The starting design is an antibody Fv modelled against a DUF3606 domain-containing protein from Pseudomonadota. Its heavy chain (HC) and light chain (LC) are each numbered sequentially.

Target: MSDKVTISDIRRAGHCVSGAKAWFERHNLDFRDFIKNGIDEETFLASGDALGVAVVEHKRKLGNDG

Starting design: VH: EVKLEESGGGLVQPGRSMKLSCVASGFTVSDLFINWVRQSPEKGLEWIAQIRVKPLSYETYYSDSVKGRFTISRDDSKSSVYLQMKNLRSEDMGIYYCTWIAGGALNWGQGTSVTVSS VL: DVVMTQTPLSLPVSLGDQASISCRSSQSFSYSNGNILLHWYLQKPGQSPKLLIHRVSNRASGVPDRFSGSGSGTDFTLKISRVEAEDLGVYFCSQGLKGSTTFGGGTKLELK

Predicted structure:
Amino acid sequence: MSDKVTISDIRRAGHCVSGAKAWFERHNLDFRDFIKNGIDEETFLASGDALGVAVVEHKRKLGNDG
Amino acid sequence: EVKLEESGGGLVQPGRSMKLSCVASGFTVSDLFINWVRQSPEKGLEWIAQIRVKPLSYETYYSDSVKGRFTISRDDSKSSVYLQMKNLRSEDMGIYYCTWIAGGALNWGQGTSVTVSS
Amino acid sequence: DVVMTQTPLSLPVSLGDQASISCRSSQSFSYSNGNILLHWYLQKPGQSPKLLIHRVSNRASGVPDRFSGSGSGTDFTLKISRVEAEDLGVYFCSQGLKGSTTFGGGTKLELK
Repeated sequence: MSDKVTISDIRRAGHCVSGAKAWFERHNLDFRDFIKNGIDEETFLASGDALGVAVVEHKRKLGNDG
Repeated sequence: EVKLEESGGGLVQPGRSMKLSCVASGFTVSDLFINWVRQSPEKGLEWIAQIRVKPLSYETYYSDSVKGRFTISRDDSKSSVYLQMKNLRSEDMGIYYCTWIAGGALNWGQGTSVTVSS
Repeated sequence: DVVMTQTPLSLPVSLGDQASISCRSSQSFSYSNGNILLHWYLQKPGQSPKLLIHRVSNRASGVPDRFSGSGSGTDFTLKISRVEAEDLGVYFCSQGLKGSTTFGGGTKLELK
């Protein structure tokens, strides 16, 4: 099962909804579909961008703690 | 001014080992996902391996054609990435490129040639 | 596994011609919202590949507007409106996800 990144993951990493929307638009990713379905972790990391890395790092730390 | 430079290629006999290096200059490599990609007349461009960054535990990925024989590694203090190739076969012959990901796409070094011949 | 098929393998042209190169993926790699991690590279003789078009249609910095990319689903096209001598070489498409990248077999753009 592929891990999905959700809006909750982005918020828990310290980023707001409007910032997330701008990021998705900059990378030609569909924000509405993301809100509804999430996004595969690998697609989210595909740019190699620091925000994607930081969100996934934070998500994985919470999983390890829980 | 930003450059990845591969080295360590050359002639090697089947069954032997070889280690390739990729050195960054003009920038630090520690924030970059790095791949090795090879090119041969028979197979064209073929992705080989990827190594990720420290926040993601330096996780690695390999193509099935090299898994178990090749090891990608990095030394961020030396701005370097390596490909250790063991038990080389004639099918491994080609030009090996070190690449970095920016904006989702690959940016390529100059390449180093690997010839596997008896 | 995804297979990328490029056609034609060789494309002979005269300078000033239009050129069109096709790339077909065996599976749609679009995230459910239509985004596509399909890129085009040009490898000139004696050089390493260089990024030409990323995410289907976005020209890399310094790439002239005579280059355009389009497509969706599994079918993608690179067009050159007026071929110049500096455009000669081998064009590759690629599609990447999950740490790996798959490349097309290449299309050699060459003079008649």

HC F33, V53, P55 and L56 cover a largely nonpolar target patch around L45, G48, V53 and V56. HC R52 and E59 form salt bridges with target E42 and R60, while HC G103 and G104 hydrogen-bond to target S47, backbone to backbone. The LC lies alongside, reaching target H27, L29, D30, D33, E42, T43 and A46.

All structures and effects on binding here are computed predictions, not laboratory measurements. Each design is built on the best design so far and compared with it.

Is binding to the target enhanced by LC Y31K?

Prediction: Yes, enhanced. In CDR-L1, the tyrosine rests on target T43, whereas the lysine lies along the target loop N28, L29 and D30. LC I36 also gains contact with target H27. A flexible, positive side chain may suit this partly acidic loop, although no salt bridge appears. This becomes the best design so far, and the mutation is carried forward.

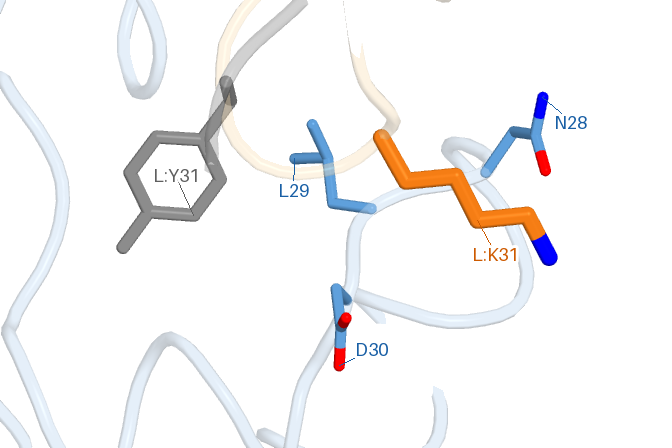
LC Y31K near target N28, L29 and D30, with the old binder overlaid on the new pose, the old side chain gray, the new one orange and target residues blue. Throughout, dashed lines are the polar contacts of just the one model drawn; some don't hold up in repeat predictions, and the text doesn't count them.

Does HC P55H favour or disfavour binding?

Prediction: It disfavours binding. The histidine keeps this CDR-H2 position against target V53 and E57 and adds a hydrogen bond to E57. However, LC K31 loses target D30 and LC I36 loses target H27. Proline's rigidity may be worth more than the extra bond.

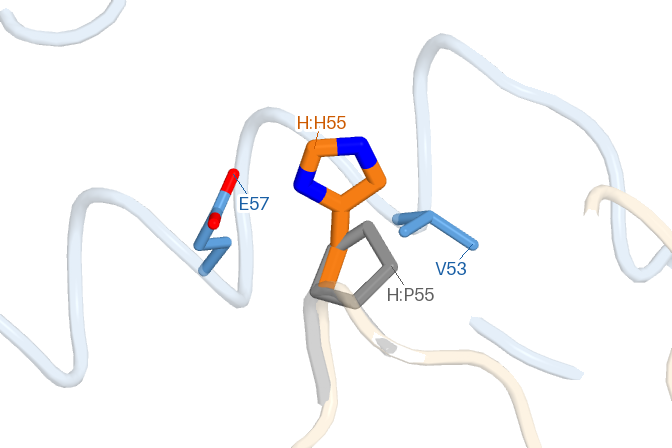
HC P55H beside target V53 and E57.

How does LC N35D change binding?

Prediction: It leaves binding about as is. The CDR-L1 asparagine only grazes target N28, and the aspartate finds no lasting partner. LC I36 slips off target H27 at no evident cost. The new charge is probably too peripheral to matter, and it is not kept.

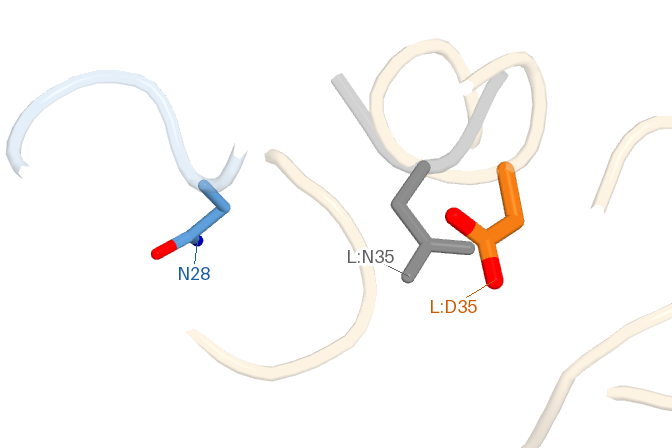
LC N35D with target N28.

Does binding survive HC F33W/A102T intact?

Prediction: No, it weakens sharply, and the antibody can no longer be placed reliably. HC F33 in CDR-H1 had been seated on target G48 and V53, while HC A102 in CDR-H3 merely brushed target S47. Both replacements are bulkier and could crowd the interface, but their effects cannot be separated.

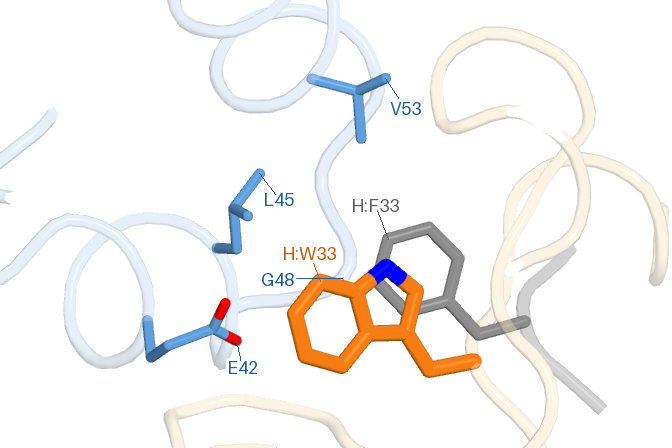
HC F33W with target E42, L45, G48 and V53.

Is binding enhanced by HC L56E?

Prediction: No, greatly diminished, with no dependable model of the complex. The CDR-H2 leucine nestles among target L45, V53 and V56. Putting a carboxylate there would probably sacrifice hydrophobic contact and bury a charge that prefers water.

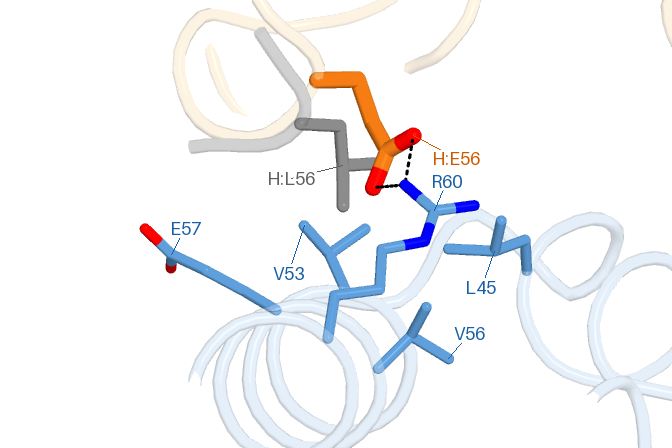
HC L56E with target L45, V53, V56, E57 and R60.

Does HC G103P favour or disfavour binding?

Prediction: It strongly disfavours binding. Both HC G103 and G104 lose their backbone hydrogen bonds to target S47, and the antibody shifts. The LC picks up contacts at target H27, E42 and T43, but K31 leaves target D30 and I36 leaves target H27. Proline has no backbone NH and restricts loop shape, either of which could undo the pairing with the target.

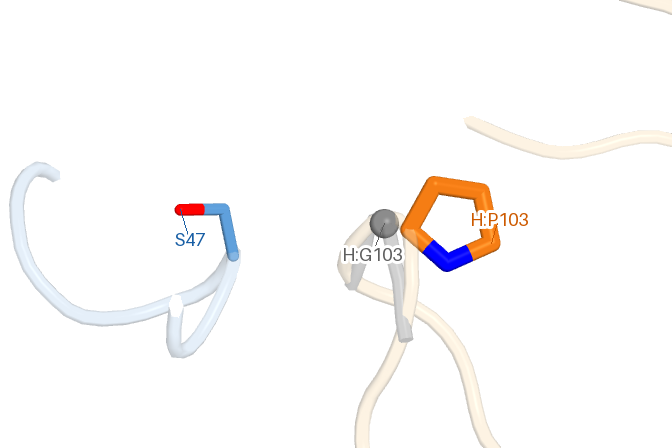
HC G103P beside target S47.

How does HC P55N/A102S change binding?

Prediction: It erodes binding. The asparagine retains target E57 but gives up target V53, and the serine, like the alanine, only skims target S47. HC V53 also parts from target V53, and LC K31 from target D30. Thinner coverage of the nonpolar patch is a plausible cause, though neither mutation is tested alone.

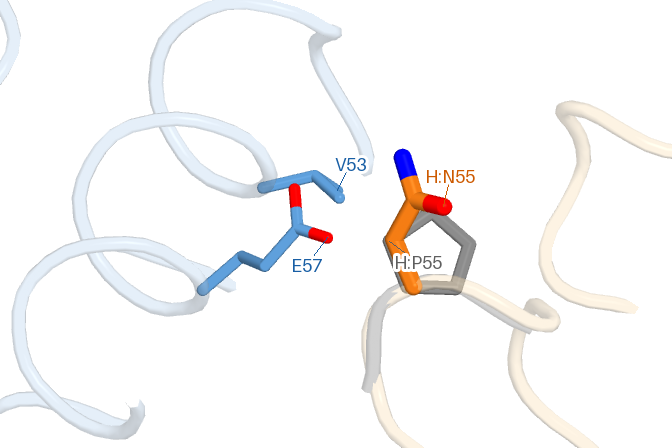
HC P55N with target V53 and E57.

Does binding survive HC F33R/G104N intact?

Prediction: No, it weakens severely, and no convincing arrangement emerges. One mutation puts a charge where an aromatic ring met target G48 and V53. The other adds a side chain to a glycine whose backbone paired with target S47. Either could be responsible.

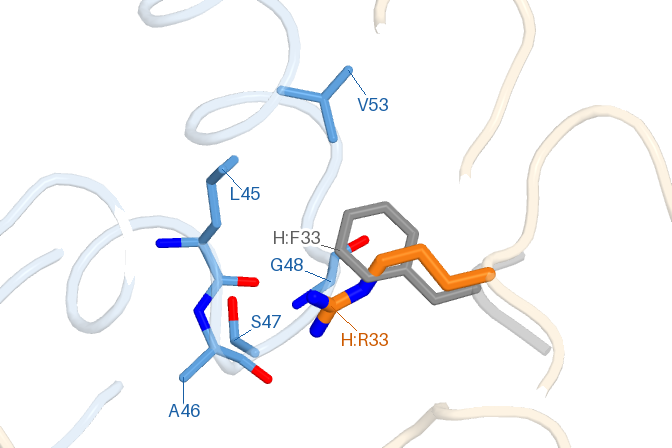
HC F33R, overlaid on the earlier design's pose, with target L45, A46, S47, G48 and V53.

Is binding enhanced by HC R52Y?

Prediction: No, greatly diminished, and the antibody's placement becomes uncertain. The CDR-H2 arginine forms a salt bridge with target E42, which a neutral tyrosine cannot replace. Its charge may also offset the repulsion between that glutamate and nearby HC E59.

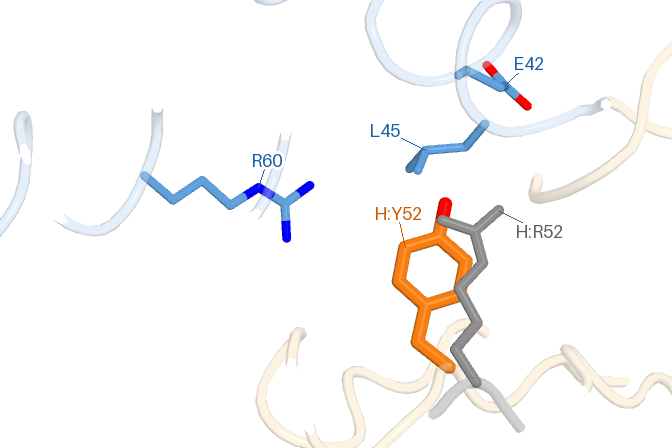
HC R52Y with target E42, L45 and R60.

Does LC K31R favour or disfavour binding?

Prediction: It disfavours binding. The lysine lies against target N28, L29 and D30, but the arginine makes no consistent contact. Positive charge alone therefore seems insufficient, and lysine's slimmer tip may fit this spot better.

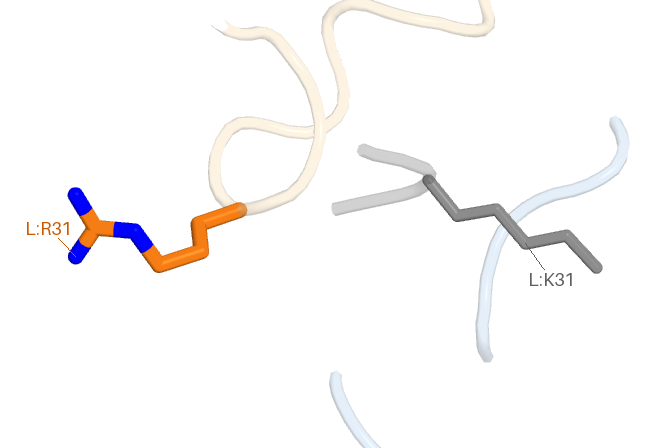
LC K31R, with the old binder overlaid on the new pose and no target residue near enough to be drawn.

How does HC R52Y combined with LC K98Y change binding?

Prediction: It erodes binding drastically, leaving no trustworthy structure. Both original residues meet target E42, the arginine through its salt bridge and the CDR-L3 lysine by resting against it. HC R52Y causes a large loss by itself, so all this shows about LC K98Y is that it offers no rescue.

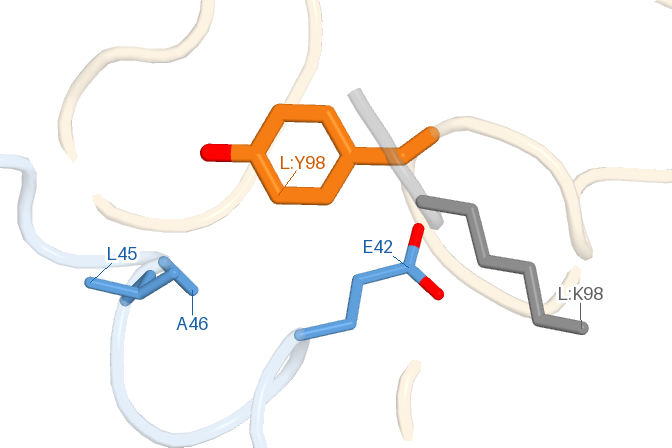
LC K98Y with target E42, L45 and A46.

Does binding survive LC K98R intact?

Prediction: Yes, essentially intact. The arginine leans on target E42 just as the lysine does, so either long, positive side chain appears to suit this position. With no clear gain, the lysine stays.

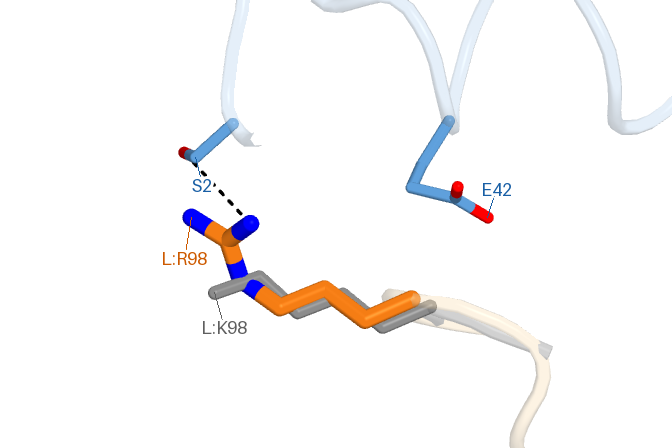
LC K98R with target S2 and E42.

Is binding enhanced by HC P55M with LC S32A?

Prediction: No, diminished. The methionine keeps target V53 and E57 and adds target A54, and HC L56 now reaches target E57. Meanwhile, the alanine in CDR-L1 lacks serine's hydroxyl and hardly meets target D33. HC G103 loses its hydrogen bond to target S47, and LC K31 loses target D30. These losses seem to outweigh the added packing, but cannot be assigned to one mutation.

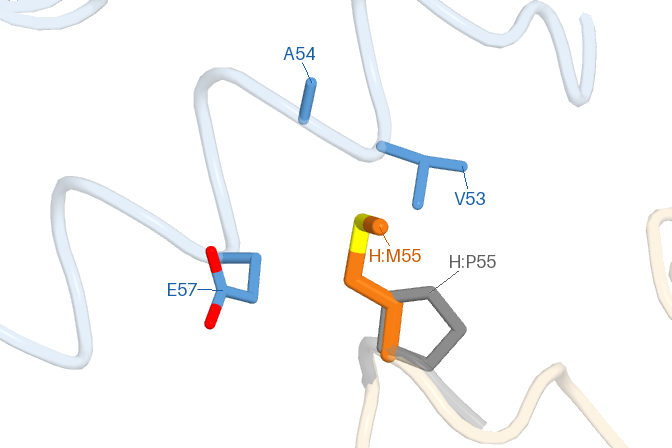
HC P55M with target V53, A54 and E57.

Does LC G34S/R55T favour or disfavour binding?

Prediction: It favours binding. Position 34 in CDR-L1 makes no regular target contact as glycine or serine. In CDR-L2, the arginine presses on target H27, while the shorter threonine only brushes H27 and N28. The gain appears at LC N33, which settles on target L29 and D30 and hydrogen-bonds to the D30 backbone, even as LC K31 and S32 lose packing on target D30 and D33, respectively. The pair may let CDR-L1 reseat itself, though neither mutation can take sole credit. Both are carried forward in the new best design so far.

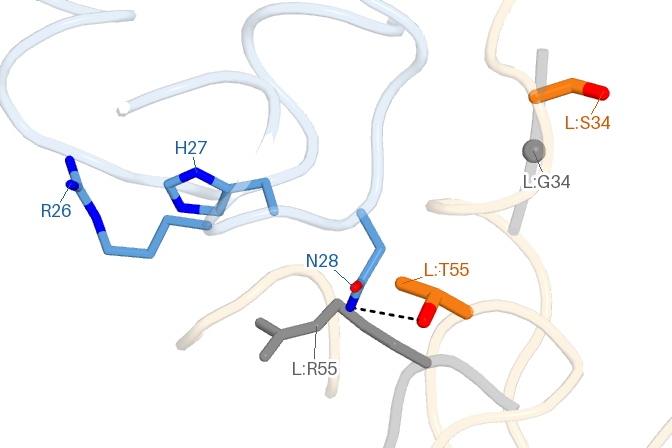
LC G34S/R55T with target R26, H27 and N28.

How does HC P55K with LC I36E change binding?

Prediction: It erodes binding. The lysine still touches target V53 and E57, but forms no salt bridge. The CDR-L1 isoleucine had fitted against target H27, L29 and S47, and the glutamate holds none of them. HC V53 also loses target V53, and HC G103 its bond to target S47. Both mutations put charges at packed positions, and either may contribute.

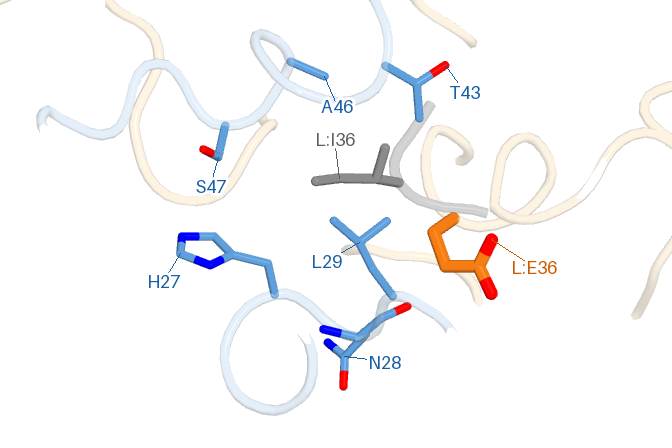
LC I36E with target H27, N28, L29, T43, A46 and S47.

Does binding survive HC I101P intact?

Prediction: No, it weakens sharply. The CDR-H3 isoleucine only grazes target A46, S47 and G48, and the proline still grazes the first two. Yet the hydrogen bond from HC G103 to target S47 disappears, as does the contact of LC I36 with S47. HC E59 also moves away from target E42. The proline probably distorts the loop that presents the glycines.

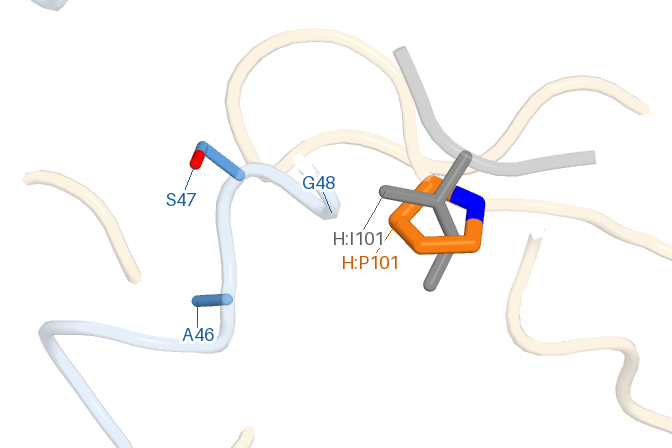
HC I101P with target A46, S47 and G48.

The best design overall is LC Y31K/G34S/R55T, with the HC unchanged. It is predicted to bind much better than the starting design, with moderate confidence in the modelled interface.

Final design: VH: EVKLEESGGGLVQPGRSMKLSCVASGFTVSDLFINWVRQSPEKGLEWIAQIRVKPLSYETYYSDSVKGRFTISRDDSKSSVYLQMKNLRSEDMGIYYCTWIAGGALNWGQGTSVTVSS VL: DVVMTQTPLSLPVSLGDQASISCRSSQSFSKSNSNILLHWYLQKPGQSPKLLIHTVSNRASGVPDRFSGSGSGTDFTLKISRVEAEDLGVYFCSQGLKGSTTFGGGTKLELK

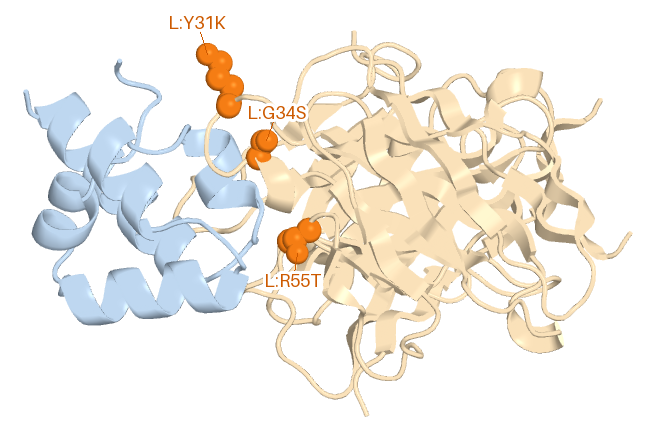
The whole final complex, with the target pale blue, the binder pale orange and the side chains that differ from the start as orange spheres.

The predictions favour nonpolar HC side chains over target L45, G48, V53 and V56: phenylalanine at 33, valine at 53, proline at 55 and leucine at 56. Beside them, they favour HC R52 paired with target E42, and retain HC E59 paired with target R60. Target S47 calls for a backbone partner, supplied by HC G103 and G104.

On the LC, the favoured arrangement has small polar residues, S32 and N33, hydrogen-bonding to target D33 and the D30 backbone, with hydrophobic I36 against target H27, L29 and S47. Lysine does best of the residues tried at LC 31, although it is not a main contact in the final model. LC S34 and T55 are supported as a pair, and LC 98 accepts lysine or arginine.

The predictions argue against a negative charge at HC 56, losing the arginine at HC 52, and proline at HC 101 or 103. Every design that replaces HC F33 or P55 also fares worse, though mostly with a second mutation present. An added contact is a poor trade when it comes with lost contacts elsewhere on this target.